Nanobody changes against a Bacillota glutaredoxin domain-containing protein

Target, a glutaredoxin domain-containing protein from Bacillota: MNKVEIYSSDTCGYCQEAKSFFRENNVEYIEHNISKDMEARKELMKKGYMSVPVIVINEEEIVGFNKEKIASALNL

Starting nanobody (VHH): QVQLQESGGGLVQAGGSLRLSCTTSGFTSGITSVSWFRQAPGEEREFVGAIDVGSGSTYYADSVKGRFTISRDNAKNTFYLQMNSLKTEDTAVYYCAAVARIEGSRNPGNYERYWGQGTQVTVSS

Co-folded model of the target and the binder:
């Protein structure tokens, strides 16, 4: 089982594409929406990222919807 | 090839100041943000602060807020970390990192974080 988290916002098209990719591949994920959750925004900024999406798979941080890296980290 | 190079580290007495530089090259698709991290021996790498290149907005870790300032030069290829009122606990290797669109990618959502090699800052009492 992979631990999958996504940092997202309300106005982020690539975040929606990433979530659709997870659903299509039956990947469970935890969403941290920085538009609604200030603590999630602070966590993201402490990681050094100022934009979304940022996807964390088994502690590997992937910037943006990099489909190739995400699929590789998920063994797809 | 993209490259980040830190400079300006050294030995300074507590209460003193240093300015670190992060010189960027090869980022033809542009840099979206630059951040500074530090790592003391035996510790995890720790966030120091960041700047959003587009807006100029900055964000700092609580431990350095009010003492450290991030800025960018007029040529837009060098970012600075001004460190004032230095304490012995600021002793660490300091790294800059840039988030930028992957060069040559046709997917506008493909970004990566690139790291410099680090520069040593030692604060003596």

The target site had two parts. A helix end and loop, M45 to S51, faced the binder's framework and all three CDRs. The stretch from E61 to K69, running from strand through loop to helix, faced CDR3, as did target Y14. Residues are numbered sequentially along each chain, not by an antibody scheme.

Nothing was measured; all structures and effects on binding were computed. Each candidate was made from the running best, initially the starting nanobody, and its changes were carried forward only where stated.

S35R/A50F changed binder S35, which grazed target G48, and binder A50, which rested on target M50. The binder bearing it was predicted to engage the target far less tightly than the running best did. No reliable pose emerged, but two large side chains probably could not fit so close to the target loop.

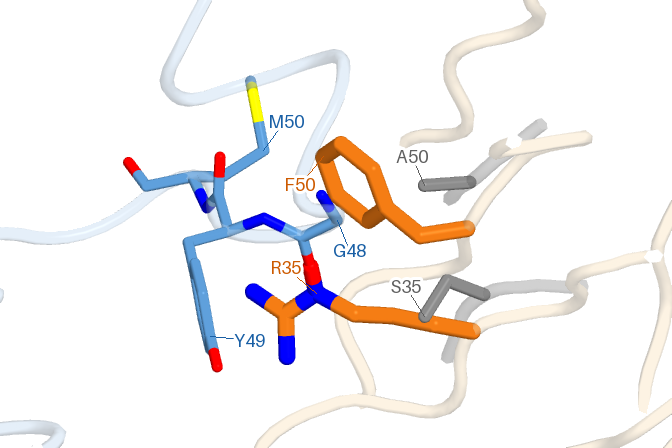
S35R/A50F near target G48, Y49 and M50, with old side chains gray, new ones orange and target residues blue. Each close-up shows one of several predicted models, with close polar atoms joined by dashes; the description keeps to bonds found in a majority of the models.

D52S/G109S changed binder D52, which lay against target M50, and G109, whose backbone hydrogen-bonded to that of target F65. Set against the running best, the variant was modelled as a roughly equivalent binder. Both contacts survived, and S109 added packing on target Y14 and F65 and another bond to the F65 backbone. Either these added little or the two changes offset each other.

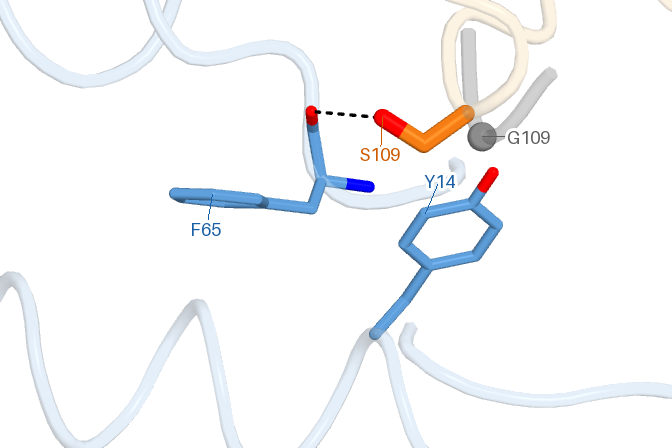
G109S beside target Y14 and F65.

S35M/V99Y changed binder S35, near target G48, and V99, which packed against target Y49. Predicted affinity was severely compromised. The complex could not be placed with confidence, and crowding beside the target loop was again a plausible cause.

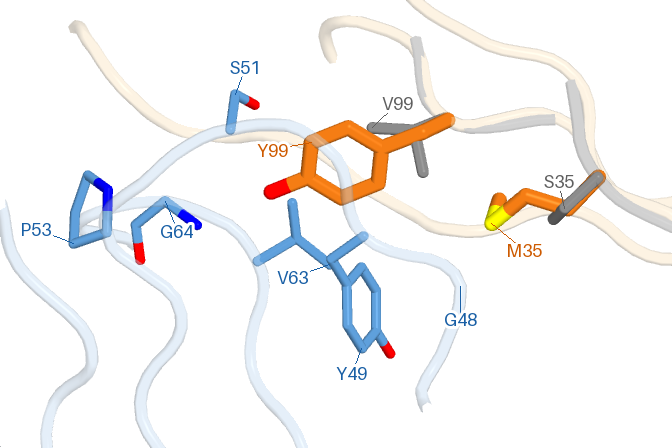
S35M/V99Y laid onto the earlier pose, with target G48, Y49, S51 and V63.

N107S/N110G changed two CDR3 asparagines: N107 brushed target F65, and N110 leaned on target N66. This binder was predicted to engage the target more tightly, and it became the running best. S107 now packed against and hydrogen-bonded to target N66, while G110 made only light contact. Binder R106 gained a salt bridge to target E68, and Y111 a backbone hydrogen bond to target V63. Losing the side chain at 110 may have let CDR3 settle closer, though neither change was tried alone.

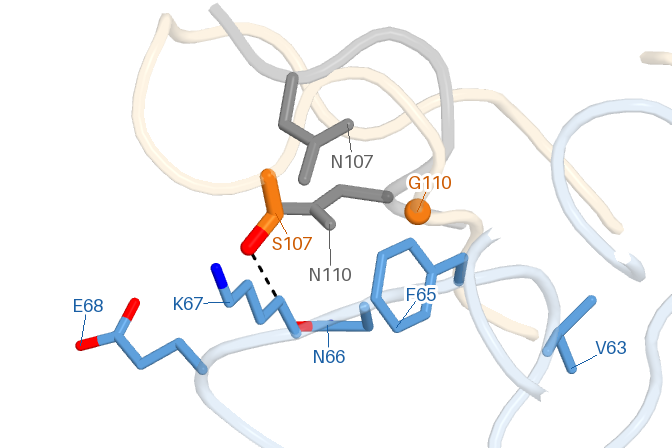
N107S/N110G near target V63, F65 and N66, with the earlier binder laid onto the variant's pose.

S57G/P108S/G110Y changed three light binder contacts: S57 with target M50, P108 with target Y14, and G110 with target V63, F65 and N66. The variant was computed to be a much weaker binder than the running best. S108 bonded to target Y14 and Y110 packed against N66, but the R106 salt bridge went, as did packing by binder D52 and V99. A bulky ring at 110 may have displaced the loop.

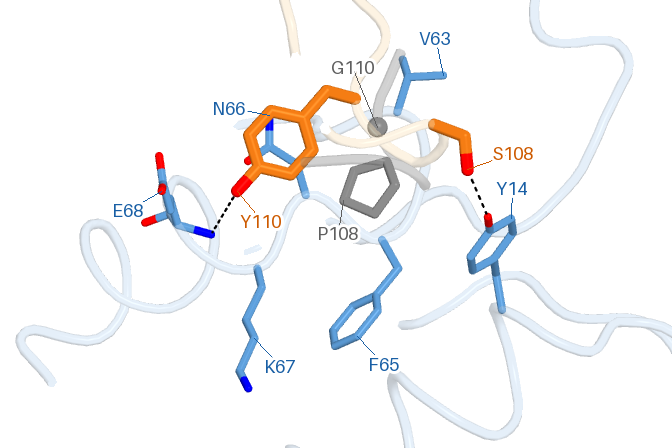
P108S/G110Y with target Y14, V63, F65 and N66.

I102L/S107N/G110D changed three binder residues around target N66, which S107 hydrogen-bonded and the others only skimmed. Predicted affinity was compromised. L102 stayed peripheral, N107 held no steady contact, and D110 packed against N66. The bridge to target E68 and the backbone bond to target V63 both vanished, suggesting that they depended on small residues at 107, 110 or both.

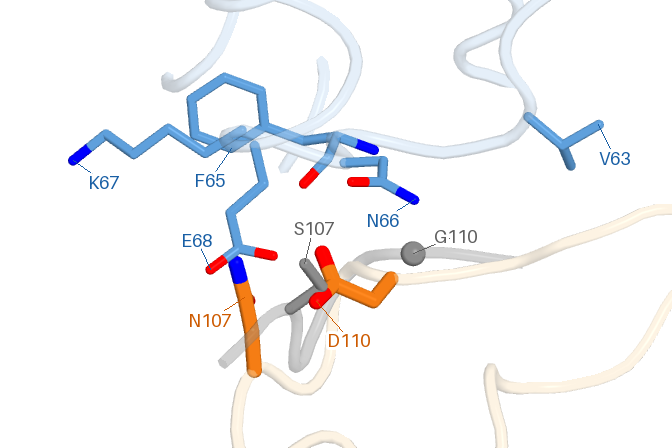
S107N/G110D with target V63, N66 and E68.

I51L/D52L changed the binder's CDR2, where I51 grazed target M50 and D52 packed against it. The resulting binder was expected to engage the target less tightly than the running best did. L52 still met M50, as binder F47 and Y59 now did, but L51 had no stable contact and V99 left target Y49. The extra packing around the methionine may have come at the expense of the neighbouring fit.

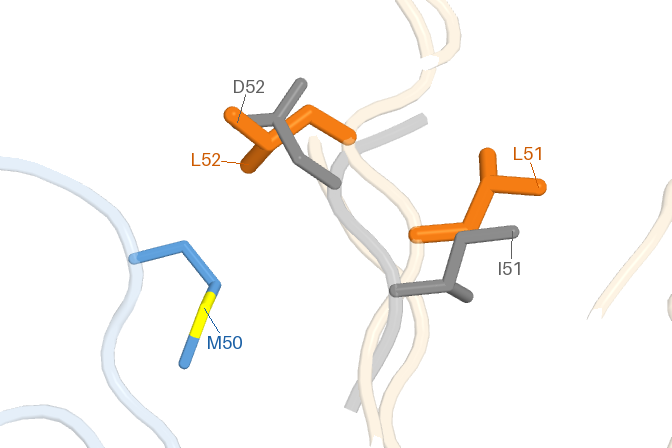
I51L/D52L beside target M50.

R113L changed a CDR3 arginine that hydrogen-bonded to the target's K47 backbone and Y49, packed against that tyrosine, and formed a salt bridge with target E61. Set against the running best, the variant was a far weaker binder in the prediction. Leucine kept only the Y49 packing, and binder F37, F47 and D52 also lost contacts. The arginine's charged tip probably tied the two parts of the site together, which a hydrocarbon side chain could not do.

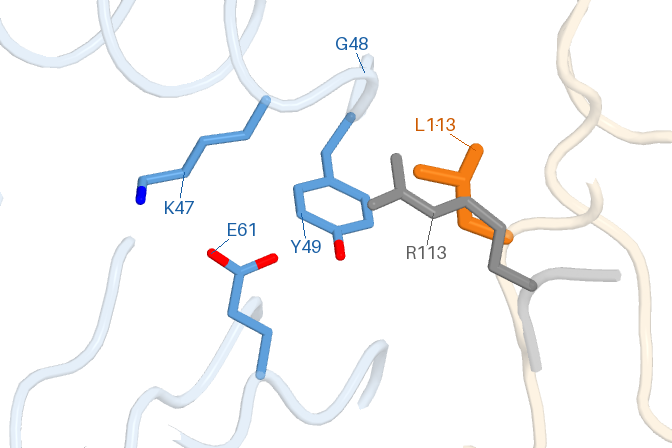
R113L with target K47, G48, Y49 and E61.

P108R/G110D changed binder P108, just reaching target Y14, and G110, lightly touching target V63, F65 and N66. Modelled affinity was compromised. R108 hydrogen-bonded to Y14 and D110 to N66, but the bridge to target E68, the backbone bond to V63 and S107's packing were lost. The new bonds apparently did not repay the disturbance to the loop.

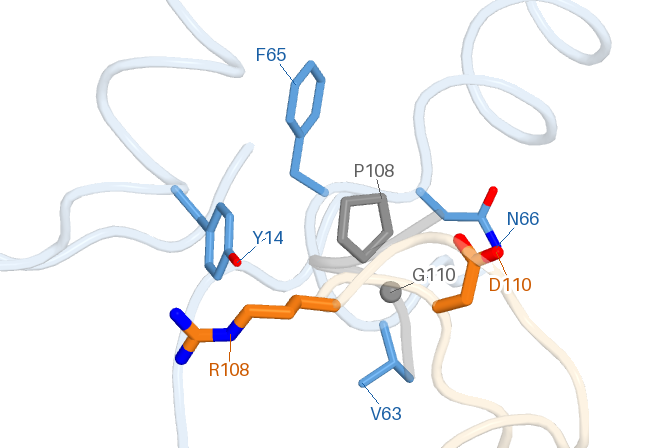
P108R/G110D with target Y14, V63, F65 and N66.

G109A/Y111F changed binder residues that paired backbone to backbone with target F65 and V63 respectively, with Y111 also packing against V63. This binder was predicted to hold the target less tightly than the running best did. Those contacts all persisted, and A109 added packing on target Y14 and F65, so the contacts did not explain the decline.

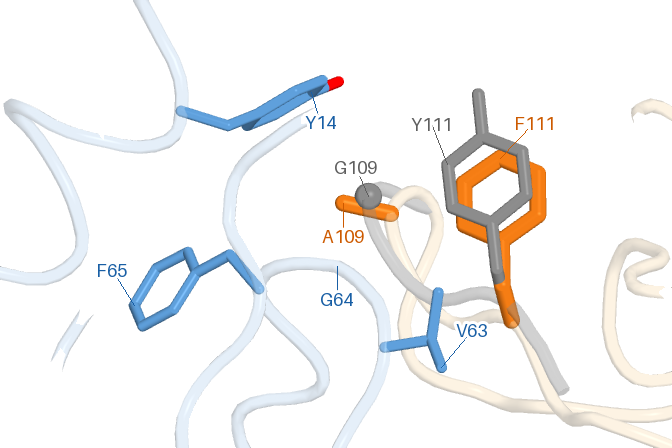
G109A/Y111F with target Y14, V63, G64 and F65.

R106F/E112Y/R113L changed the binder's salt-bridge partners for target E68, K69 and E61 respectively. The variant was modelled as a much weaker binder than the running best, with no trustworthy pose. Uncharged side chains probably suited this charged surface poorly, but R113L had been costly alone, so the share of the other two was unclear.

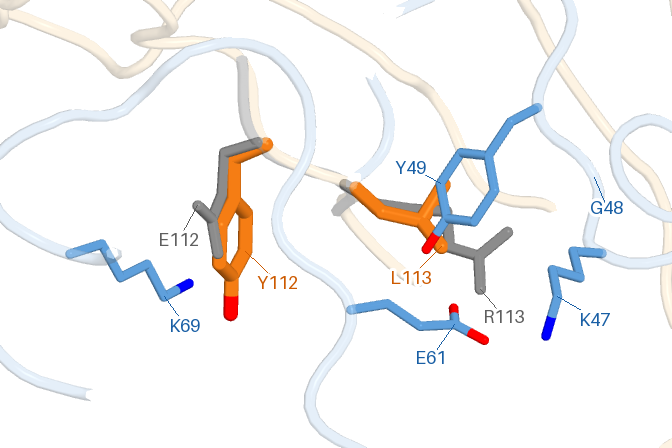
E112Y/R113L laid onto the earlier pose, with target K47, Y49, E61 and K69.

Y111F alone removed the hydroxyl from the binder tyrosine lying on target V63. Predicted affinity was essentially unaltered. Packing and backbone pairing remained, so the hydroxyl seemed dispensable, which pointed to G109A as the likelier liability in the earlier pair.

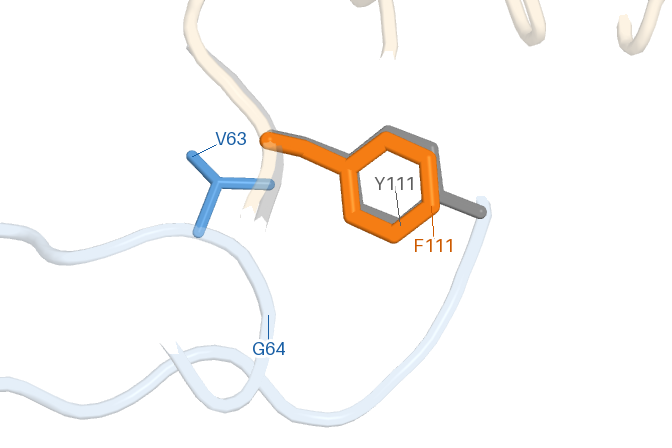
Y111F beside target V63 and G64.

I102E/S107D/G110D put acids at three binder positions near target N66, where S107 had a hydrogen bond and the others glancing contacts. The binder bearing them was computed to engage the target less tightly than the running best did. E102 bonded to N66 and bridged to target K69, and D110 packed against N66, but D107 only brushed target F65 and the R106 bridge disappeared. Added negative charge near target E68, or a side chain at 110, could have been responsible.

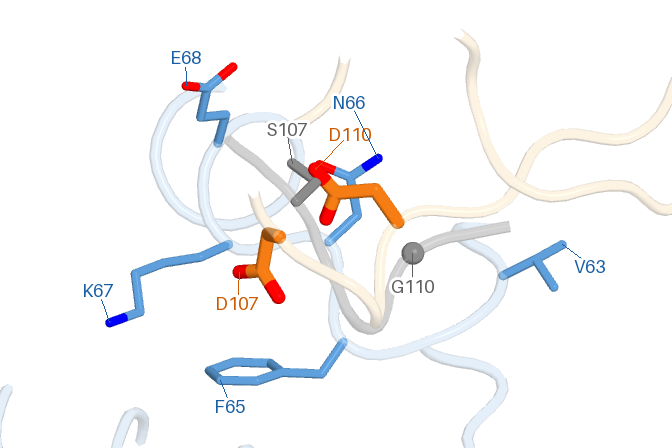
S107D/G110D with target F65, N66, K67 and E68.

Y111K replaced the binder tyrosine that packed and backbone-paired with target V63. The variant was a stronger binder in the prediction and became the running best. K111 kept both interactions and added a hydrogen bond to target S51. Its long aliphatic stem probably stood in for the ring while its amine reached a new polar partner.

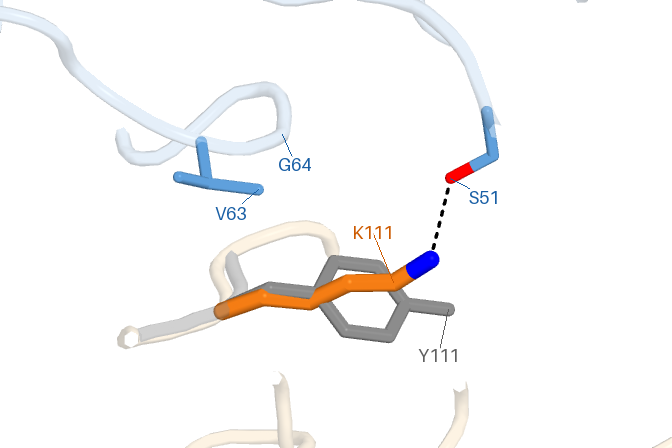
Y111K with target S51, V63 and G64.

S107D/G109S/G110N changed binder S107, resting on target N66, G109, backbone-paired with target F65, and G110, which skimmed both and target V63. Expected affinity was heavily compromised. S109 packed against target Y14 and F65 and bonded to the latter, but the backbone-to-backbone bonds with F65 and V63 were gone, and D107 and N110 made only faint contact. Replacing both glycines may have denied the loop its shape.

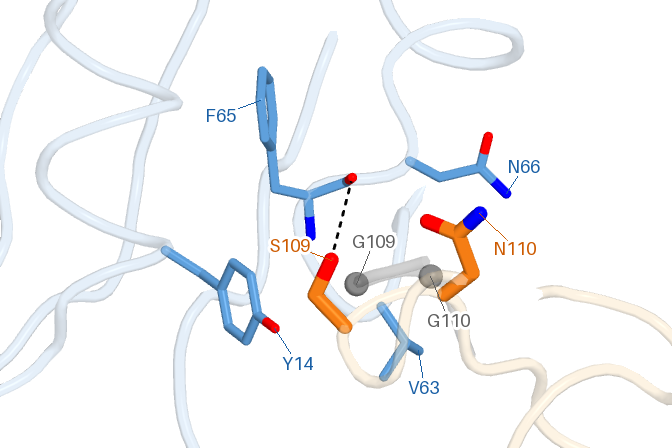
G109S/G110N with target Y14, V63, F65 and N66.

R106I/K111D/R113N changed binder R106, by then only grazing target E68, K111, bonded to target S51 and V63, and R113, which held target K47, Y49 and E61. This binder was predicted to engage the target far less tightly than the running best did. No dependable pose was found. Removing three positive charges and adding an acid likely mismatched the site's glutamates.

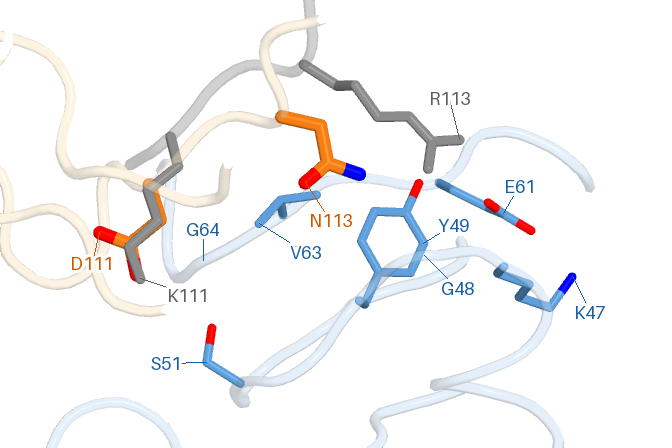
K111D/R113N laid onto the earlier pose, with target Y49, S51, E61 and V63.

S107A removed the hydroxyl from a binder serine that packed against target N66. Set against the running best, the variant was modelled as about equivalent. Alanine kept the packing, suggesting that small size mattered more than the hydroxyl in this background.

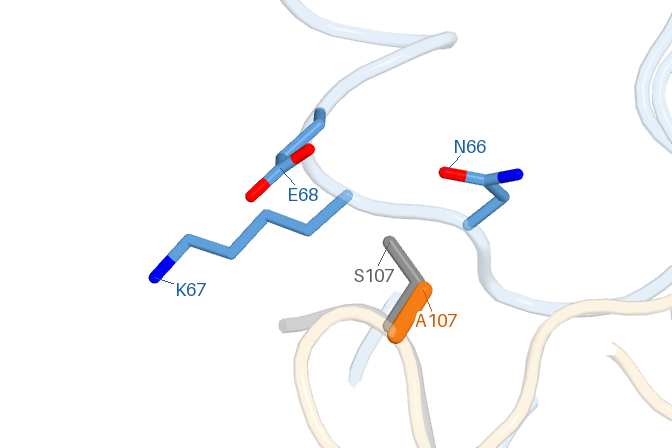
S107A with target N66, K67 and E68.

G54R/Y59M/G104N changed two binder glycines without steady target contacts, and binder Y59, which lay on target M45. Predicted affinity was improved, and the candidate became the running best. M59 packed against both target M45 and M50, N104 hydrogen-bonded to target E68, and S107 gained bonds to the target backbone at K67 and E68. R54 found no lasting partner. Flexible methionine packing and the wider polar network were both plausible causes, and could not be separated.

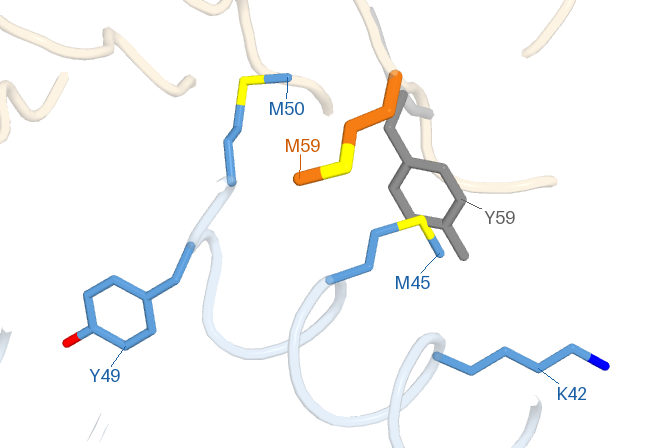
Y59M with target K42, M45, Y49 and M50.

I102Q/P108N/G110N changed marginal binder contacts: I102 with target N66, P108 with target Y14, and G110 with target V63, F65 and N66. The resulting binder was expected to engage the target much less tightly than the running best did. N110 bonded to and packed against N66, while Q102 stayed marginal and N108 had no steady contact. Binder S107 lost its bond to N66, and target E68 lost its N104 bond and R106 packing. A side chain at 110 may have competed with S107 for N66.

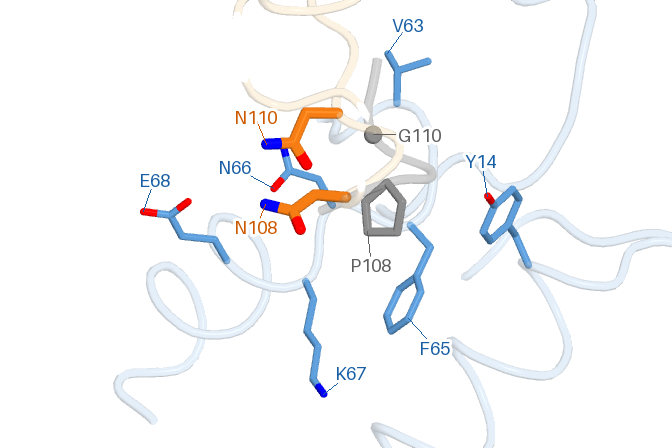
P108N/G110N with target Y14, F65, N66 and E68.

The best design overall carried G54R/Y59M/G104N/N107S/N110G/Y111K. It was predicted to bind far better than the start, with a confidently modelled interface.

Final nanobody: QVQLQESGGGLVQAGGSLRLSCTTSGFTSGITSVSWFRQAPGEEREFVGAIDVRSGSTMYADSVKGRFTISRDNAKNTFYLQMNSLKTEDTAVYYCAAVARIENSRSPGGKERYWGQGTQVTVSS

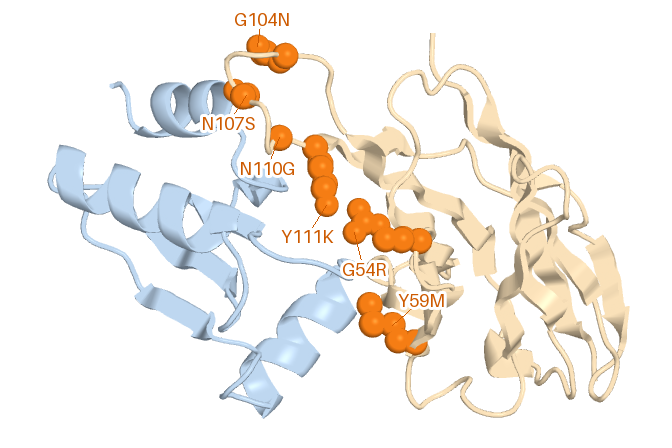
The final complex, with the target pale blue, the binder pale orange and side chains that differ from the start as orange spheres.

Around target M45 to M50, the predictions favored close packing by binder S33, F37, F47, A50, D52, M59 and V99. Enlarging binder position 35 together with 50 or 99 was strongly disfavored, and paired leucines at 51 and 52 also fared worse.

In CDR3, they favored arginine at 113 for target K47, Y49 and E61, and lysine over an aromatic residue at 111 for target S51 and V63. The preferred loop had a small residue at 107 and glycines at 109 and 110, although serine at 109 was tolerated in one pairing. Binder N104 and R106 supplied polar partners for target E68, and E112 an opposite charge for target K69. The main things to avoid were losing R113 and restoring a side chain at 110. Every candidate that did the latter, always alongside other changes, had lower predicted affinity even when it made new local contacts.